Engineer: What surface does the binder cover on its target, the bacterial enzyme dTDP-4-dehydrorhamnose 3,5-epimerase?

Analyst: A stretch of beta strands and the neighboring loops, mixing nonpolar and charged side chains. All structures and binding outcomes here are computed predictions, not assay measurements.

Engineer: The target sequence is MDEPVKATQTVTPEGKSVAPLIDGVKIHHPVTHQDERGTLCEVYSRSWQFDDVPMVHAYLVTVRPGKVKGWALHHVQIDRYFFVSGVLKLVLYDAREGSPTRGMINELYFGELNRALVSVPPGIFHAVENVGTVDGLMFNIPSEPYHYEAPDKSLLPLENDVIPYSFALNRGH

The starting minibinder, our initial reference, is GEKSIVIRVDDDFNLDGSEFSPILREAALALALAFLNNEDDEDEDEDVEVKFINDDGDEVVYNFDDDFLRRFR

Folding the sequences together gives this model.
Amino acid sequence: MDEPVKATQTVTPEGKSVAPLIDGVKIHHPVTHQDERGTLCEVYSRSWQFDDVPMVHAYLVTVRPGKVKGWALHHVQIDRYFFVSGVLKLVLYDAREGSPTRGMINELYFGELNRALVSVPPGIFHAVENVGTVDGLMFNIPSEPYHYEAPDKSLLPLENDVIPYSFALNRGH
Amino acid sequence: GEKSIVIRVDDDFNLDGSEFSPILREAALALALAFLNNEDDEDEDEDVEVKFINDDGDEVVYNFDDDFLRRFR
Repeated sequence: MDEPVKATQTVTPEGKSVAPLIDGVKIHHPVTHQDERGTLCEVYSRSWQFDDVPMVHAYLVTVRPGKVKGWALHHVQIDRYFFVSGVLKLVLYDAREGSPTRGMINELYFGELNRALVSVPPGIFHAVENVGTVDGLMFNIPSEPYHYEAPDKSLLPLENDVIPYSFALNRGH
Repeated sequence: GEKSIVIRVDDDFNLDGSEFSPILREAALALALAFLNNEDDEDEDEDVEVKFINDDGDEVVYNFDDDFLRRFR
């Protein structure tokens, strides 16, 4: 009988992933509080010392099953995504000149069972795919208010020659 | 006093759908607390209204009184 093989650690004792992140991307997993009236999960708190970026704007984002929102990149704005419900895949690609993680791709899964606040610096392409069967909900709490006259956003089609990632090949089973 | 937070949502999102009502209320409460706790102003001990509205003008409103919010702050 063969000896059992010890599993390679993929999460910390606090339940966080050990996979390397694109430089400057930050993830915070808040505690969910539950009592007889329901649940509460903090979206952002200064006590986390997560960043020094004030909350100036927030909006609710939905992603229908099987749909992808992206690719988008901001040149100035920091995005802070809080994943509320559903099963949402966040895909990041570091396009920044001079970044130590230039060219790196992160695939991260969040939702009701893995809620997180994720900070995405400028210069990183991002897309969110709903890989679940119900509508996905998330907040964006960006560093900048919306600027209708001078949009800070660059877009790419889902399939393109810049980002070496294909949603068709990476949808899993 | 009273504080009002207006959140715009996608036009296709069904604000009245029963399958989302508990999650939407949870989200509204979390946002209310995040905005209150992120402000430097101590006089934000107020009732909070969180309104979700789409481009069609459909809306859902959640009201949280100060006594309730203090339990989570």

Each round makes substitutions in the reference, the best binder so far. In the model, does alanine 27 to methionine tighten or loosen the complex?

Analyst: It tightens the modelled complex and becomes the reference. The starting design has no reliable placement on the target, whereas Met27, in the binder's first helix, rests against the target's Val84 and Phe139. Its long nonpolar side chain probably supplies an anchor that alanine is too short to provide.

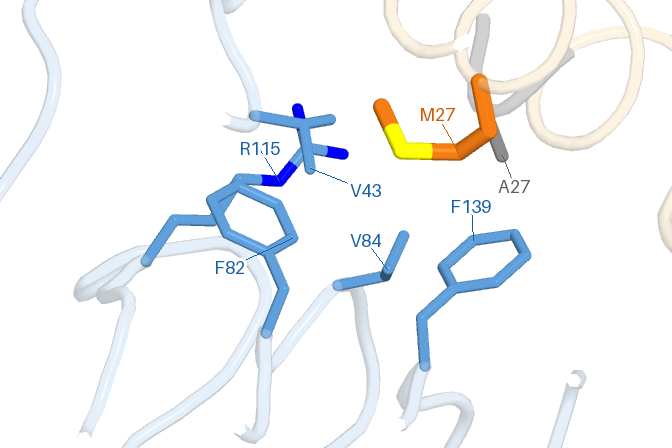
Alanine 27 to methionine, with the old side chain gray, the new one orange and target residues, including Val84 and Phe139, blue. These views use one predicted model apiece and draw its polar contacts as dashes; some don't hold up in repeat predictions, and the text doesn't count them.

Engineer: Assume arginine 71 to glutamine is introduced. Is binding predicted to drop?

Analyst: No, it's predicted to stay about level, so the reference stands. Arg71, in the second helix, makes a hydrogen bond involving backbone with the target's Arg37, but brings two positive charges close. Glutamine removes that pairing and still hydrogen-bonds to Arg37, which suggests the repulsion costs little.

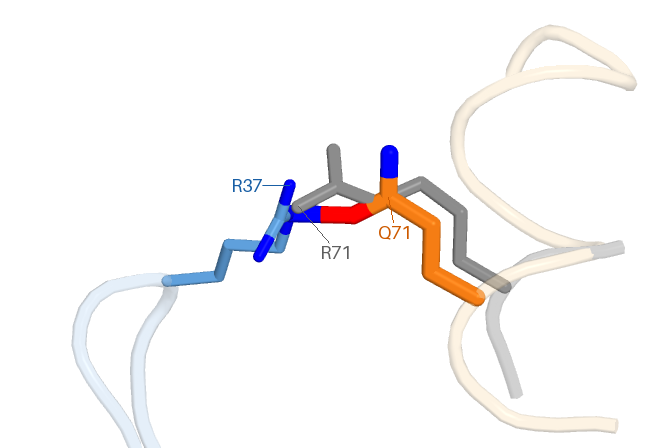
Arginine 71 to glutamine, beside the target's Arg37.

Engineer: Does arginine 71 to asparagine improve predicted binding?

Analyst: No, it's neither clearly better nor worse, and Arg71 stays. The shorter neutral side chain also removes the like-charge pairing while the backbone hydrogen bond persists. Elsewhere, the binder's Ile7 loses contact with the target's Phe139.

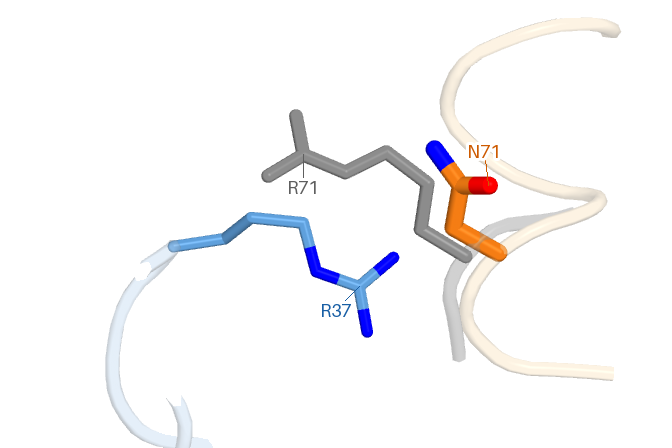
Arginine 71 to asparagine, beside the target's Arg37.

Engineer: Is predicted binding lost with isoleucine 7 to tryptophan plus arginine 71 to tryptophan?

Analyst: Yes, it declines sharply, and both are discarded. The model can no longer place the binder with confidence. In the reference, Ile7 on the first strand fits against the target's Ala58, Tyr59 and Phe139, where tryptophan may be too bulky. But position 71 has only been tried with smaller polar replacements, so either substitution could be responsible.

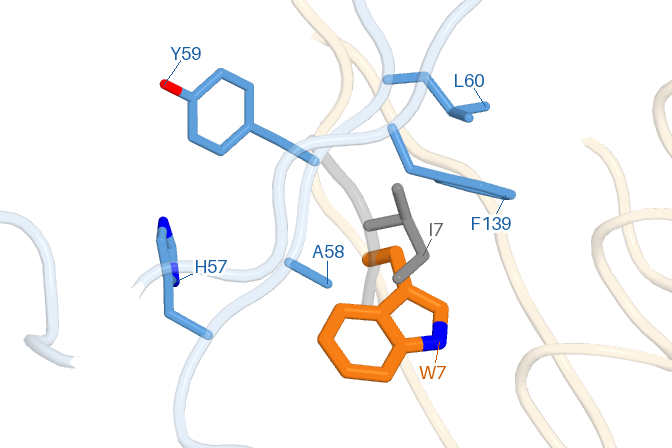
Isoleucine 7 to tryptophan, near the target's Ala58, Tyr59 and Phe139.

Engineer: Does phenylalanine 20 to leucine tighten or loosen the modelled complex?

Analyst: Neither; it's essentially unchanged, and we keep Phe20. This loop residue lies against the target's Asp135 and Leu137, while leucine only grazes Leu137. The binder's Glu19 also stops sitting close to the similarly charged Asp135. Either the ring contributes little or these changes offset each other.

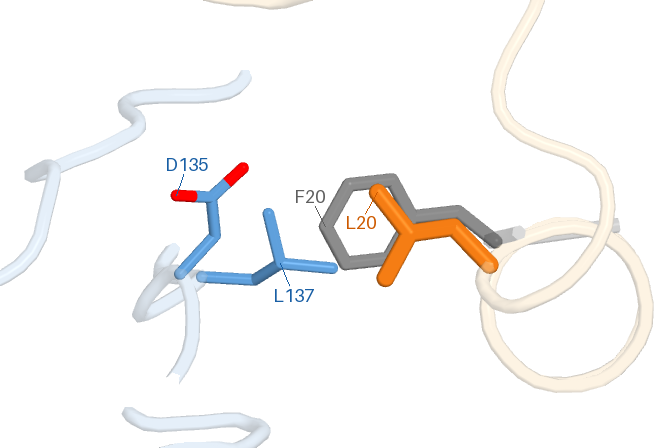
Phenylalanine 20 to leucine, near the target's Asp135 and Leu137.

Engineer: Suppose we make isoleucine 23 to valine. Is binding expected to fall?

Analyst: No, it's expected to hold roughly steady, so the reference remains. Ile23, in the first helix, only brushes the target's Val84, Ser85 and Leu137. Valine still brushes Val84 and Leu137, and the binder's Ile7 picks up the target's Leu60. Such light contact probably leaves little to lose by trimming one carbon.

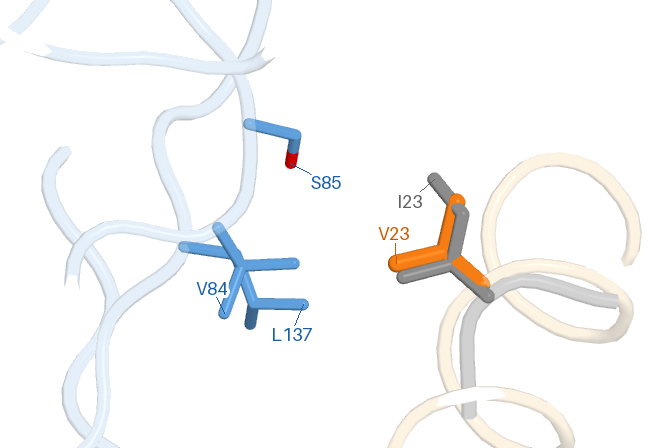
Isoleucine 23 to valine, near the target's Val84, Ser85 and Leu137.

Engineer: Is glutamate 26 to tyrosine with alanine 30 to valine a predicted improvement?

Analyst: No, a large predicted regression, so neither is kept. Both sit in the first helix, where Glu26 forms a salt bridge with the target's Arg115 and Ala30 touches its Val43. The variant has no dependable bound arrangement. Tyrosine removes the negative charge, and branched valine is bulkier and less suited to a helix than alanine; either could explain it.

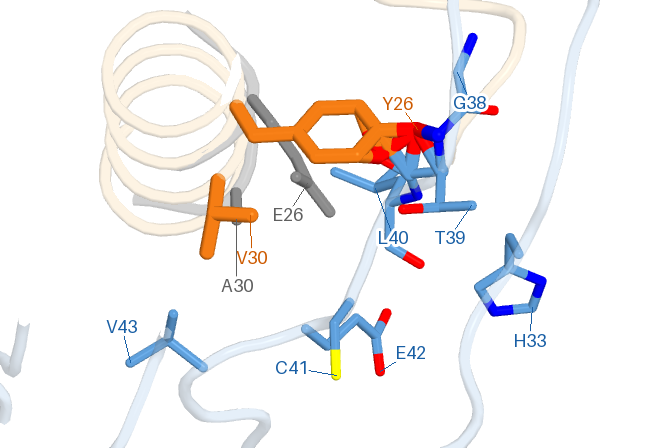
Glutamate 26 to tyrosine and alanine 30 to valine, near the target's Leu40, Cys41 and Val43.

Engineer: Does the model lose binding with asparagine 38 to glutamine?

Analyst: No, predicted binding rises, and this becomes the reference. Asn38, in the first helix, hydrogen-bonds to the target's Arg46 and leans on Arg46 and Met55. Glutamine keeps the backbone hydrogen bond with Arg46, lies against Pro54 and Met55, and hydrogen-bonds to Met55's backbone. The extra carbon seems to bring its amide within reach of that backbone. The binder's Ile7 also gains contact with the target's Leu60.

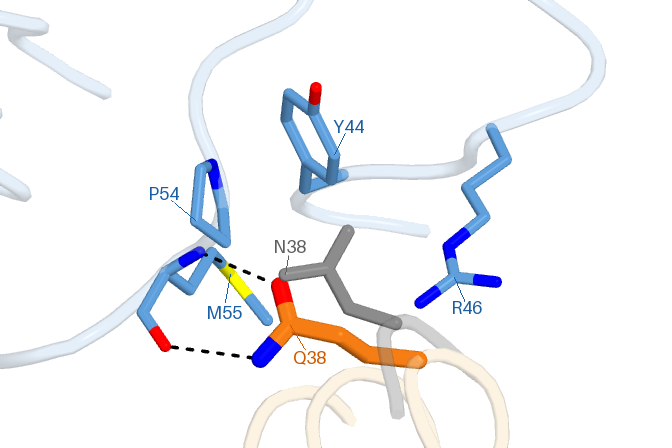
Asparagine 38 to glutamine, near the target's Arg46, Pro54 and Met55.

Engineer: Is the computed complex tighter or looser with alanine 34 to proline?

Analyst: Much looser in the model, and Ala34 stays. Alanine sits against the target's Met55; with proline, no convincing complex emerges. Proline lacks the backbone amide hydrogen that a helix needs, so it probably distorts the first helix, which carries much of the interface.

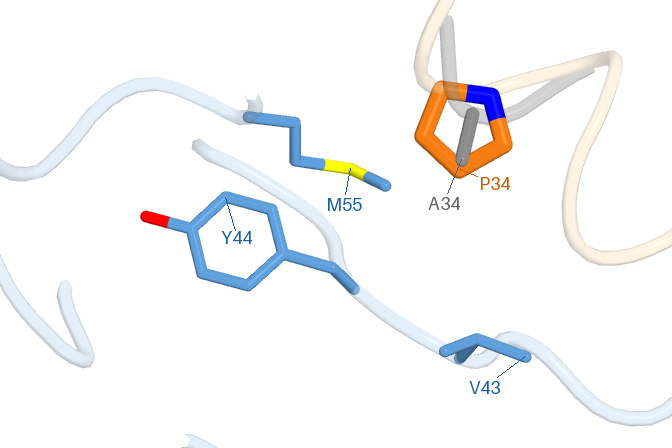
Alanine 34 to proline, near the target's Val43, Tyr44 and Met55.

Engineer: Assume alanine 30 to tyrosine. Is binding predicted to drop?

Analyst: Yes, it's predicted to drop steeply, so we keep alanine. Ala30 lightly touches the target's Leu40, Cys41 and Val43, and with tyrosine the binder's placement becomes uncertain. The helix likely passes too close to this loop to admit a ring. Light contact need not mean spare room.

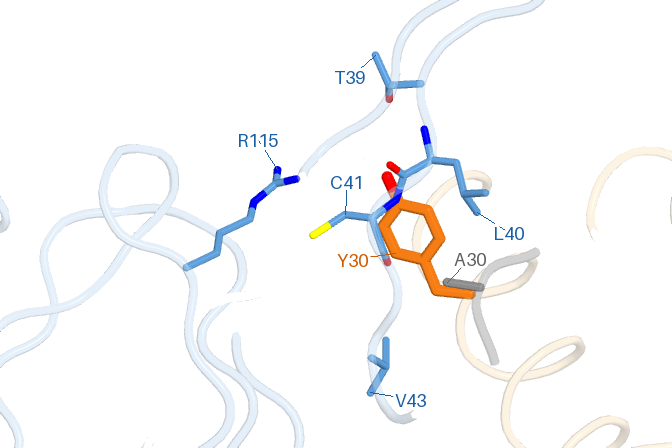
Alanine 30 to tyrosine, facing the target's Leu40, Cys41 and Val43.

Engineer: Does phenylalanine 35 to serine represent an improvement in the model?

Analyst: No, a predicted regression, and it isn't carried forward. Phe35, in the first helix, presses on the target's Met55, which serine hardly reaches. A small polar side chain presumably leaves that nonpolar surface poorly covered.

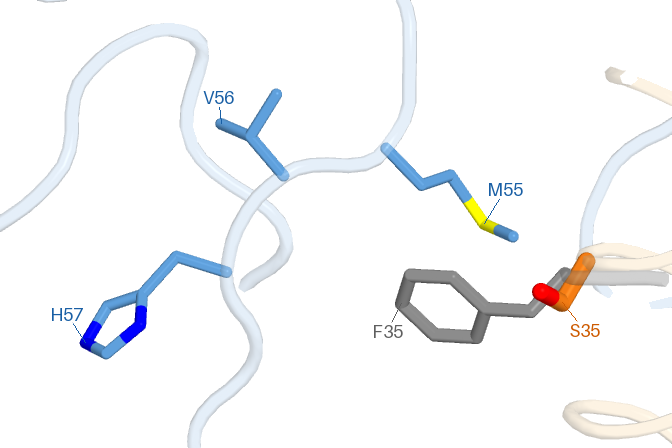
Phenylalanine 35 to serine, near the target's Met55 and Val56.

Engineer: Is predicted binding lost with glutamate 26 to aspartate plus phenylalanine 35 to alanine?

Analyst: Yes, it declines heavily, and the reference stands. The model finds no trustworthy way to seat this binder. Aspartate keeps the charge but may be too short for the salt bridge to the target's Arg115, while alanine removes the ring from its Met55. The serine result suggests that losing the ring contributes, but aspartate's share is unknown.

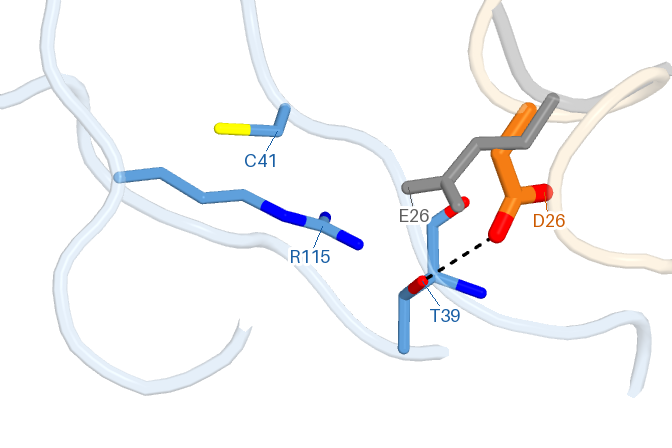
Glutamate 26 to aspartate, near the target's Thr39, Cys41 and Arg115.

Engineer: Do aspartate 12 to isoleucine and phenylalanine 35 to lysine together tighten or loosen the modelled complex?

Analyst: They loosen it greatly in the model, and both are dropped. Asp12, in the loop after the first strand, has a backbone hydrogen bond with the target's Arg64 and a salt bridge with its Lys69. Isoleucine has neither and just skims the target's Thr62. Lys35 finds no stable partner in place of Met55, and the binder's Phe13 leaves the target's Leu60. Polar and nonpolar contacts go together, so the blame can't be divided.

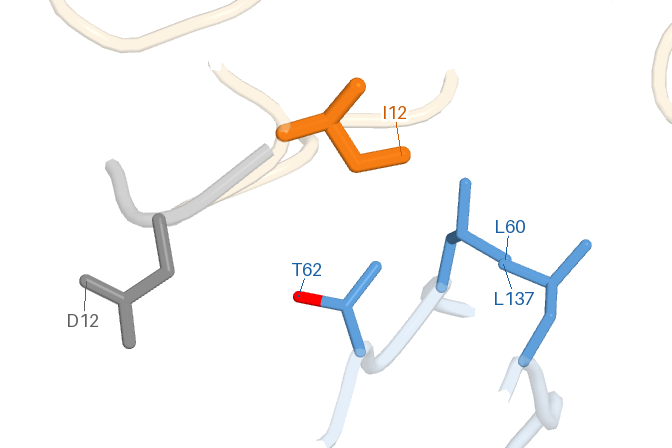
Aspartate 12 to isoleucine, with the old binder laid onto the new pose, near the target's Leu60, Thr62 and Leu137.

Engineer: Suppose we combine phenylalanine 13 to tyrosine and leucine 31 to methionine. Is binding expected to drop?

Analyst: No, it's expected to rise, and the pair enters the reference. In the first helix, Leu31 contacts the target's Phe139, and flexible methionine reaches Val43 too. In the loop, Phe13 contacts the target's Leu60, Thr62 and Leu137, while tyrosine retains only Leu137.

Elsewhere, the binder's Asp12, Ile23 and Phe35 settle against the target's Thr62, Val84 and Val56 respectively, and Phe20 leaves the target's Asp135. Better nonpolar packing is a plausible cause, but neither substitution can be credited alone.

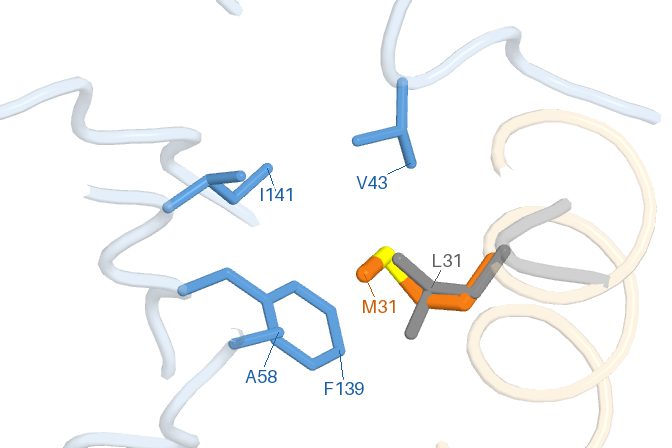
Leucine 31 to methionine, among the target's Val43, Ala58, Phe139 and Ile141.

Engineer: Does alanine 30 to glycine improve predicted binding?

Analyst: No, it's about the same, so alanine remains. Glycine keeps the same faint contact with the target's Leu40, Cys41 and Val43. Set beside the tyrosine result, this suggests that smallness matters more here than the methyl group does.

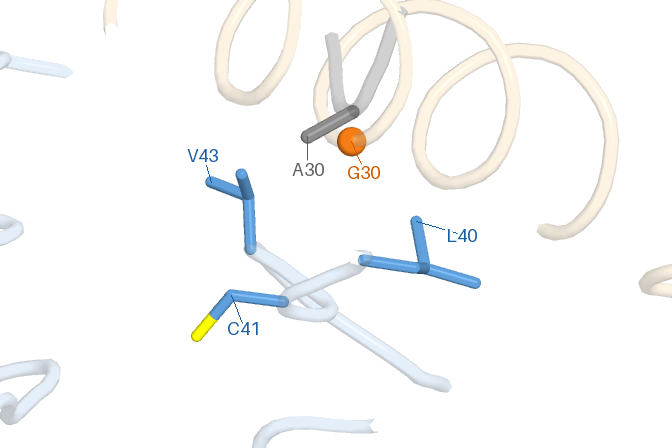
Alanine 30 to glycine, facing the target's Leu40, Cys41 and Val43.

Engineer: Is modelled binding lost with arginine 8 to asparagine?

Analyst: No, it's preserved in the model, and the reference is unchanged. Either residue, on the first strand, forms backbone-to-backbone hydrogen bonds with the target's Ala58 and Leu60 and lies against Tyr59. Asparagine adds a hydrogen bond to the target's His57 without evident benefit. The strand pairing probably matters more than the side chain.

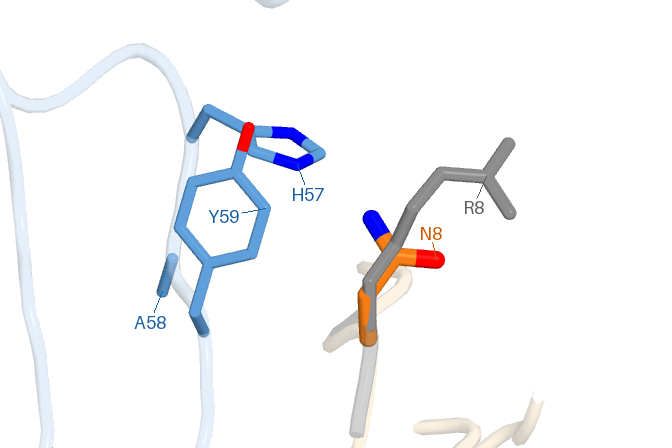
Arginine 8 to asparagine, alongside the target's His57, Ala58 and Tyr59.

Engineer: Does aspartate 10 to valine with alanine 34 to phenylalanine tighten or loosen the computed complex?

Analyst: It loosens the computed complex considerably, so neither is kept. Asp10, in the loop, hydrogen-bonds to the target's Thr62, including its backbone, and forms a salt bridge with Lys69. Valine loses these, though it keeps the backbone pairing with Leu60 and touches Tyr59 and Val61. The binder's Asp12 also loses the target's Thr62, Arg64 and Lys69, with Asp11 taking up a bridge to Lys69.

Phe34 extends alanine's contact with the target's Met55 to Tyr44 and Ile141, and the binder's Met27 and Ala30 gain packing on the target's Phe82 and Val43. The disrupted polar network may outweigh these gains, although the ring could itself be shifting the binder.

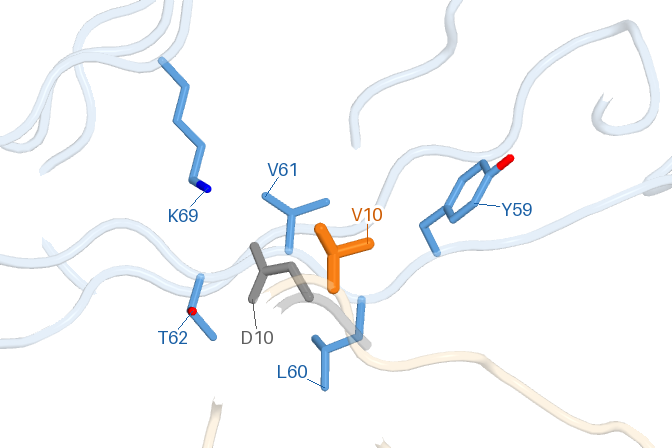
Aspartate 10 to valine, near the target's Leu60, Thr62 and Lys69.

Engineer: Assume methionine 31 to phenylalanine is introduced. Is binding predicted to drop?

Analyst: No, it's predicted to rise, and this becomes the reference. The ring keeps methionine's contacts with the target's Val43 and Phe139 and adds Ala58 and Ile141, apparently filling a nonpolar hollow more fully. The binder's Tyr13 gains the target's Leu60. The improvement comes despite the binder's Phe52 leaving Leu60 and its Asp40 losing a salt bridge to the target's Arg46.

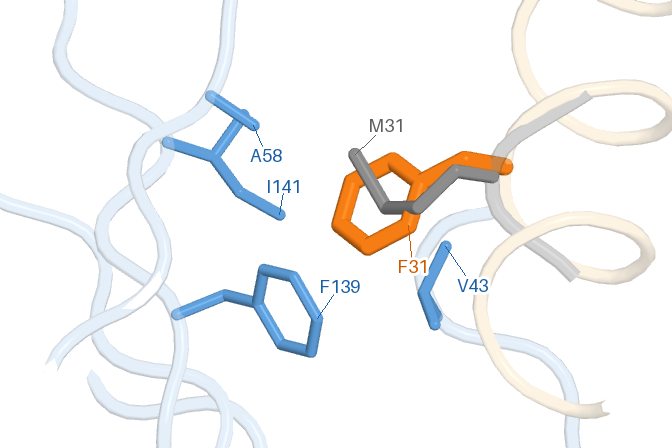
Methionine 31 to phenylalanine, among the target's Val43, Ala58, Phe139 and Ile141.

Engineer: Which design comes out best overall?

Analyst: That one, carrying Tyr13, Met27, Phe31 and Gln38. It has a confidently modelled interface and is predicted to bind far better than the start.

Its sequence is GEKSIVIRVDDDYNLDGSEFSPILREMALAFALAFLNQEDDEDEDEDVEVKFINDDGDEVVYNFDDDFLRRFR

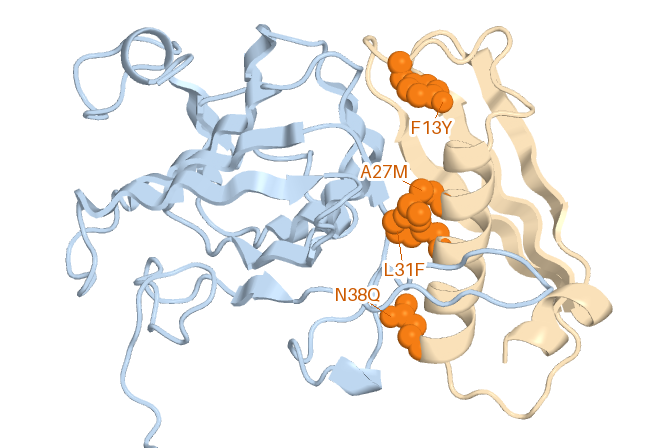
The whole final complex, with the target pale blue, the binder pale orange and side chains that differ from the start as orange spheres.

Engineer: So what does this target want from a binder?

Analyst: The predictions favor large nonpolar side chains along the first helix: Met27 on the target's Val84 and Phe139, Phe31 among its Val43, Ala58, Phe139 and Ile141, and Phe35 over its Met55 and Val56. Position 30 is best kept small, and Gln38 suits the target's backbone at Met55.

They also favor a strand paired with the target's backbone at Leu60, with Ile7 and Tyr13 adding packing. Binder acids face the target's positive charges, Asp10 and Asp12 at Lys69 and Glu26 at Arg115, though these were only replaced alongside other substitutions. Binder positions 8, 20, 23 and 71 tolerate the single substitutions tried. The predictions argue against a ring at 30, proline at 34, losing the ring at 35, and trading the loop's polar bonds for extra nonpolar contact.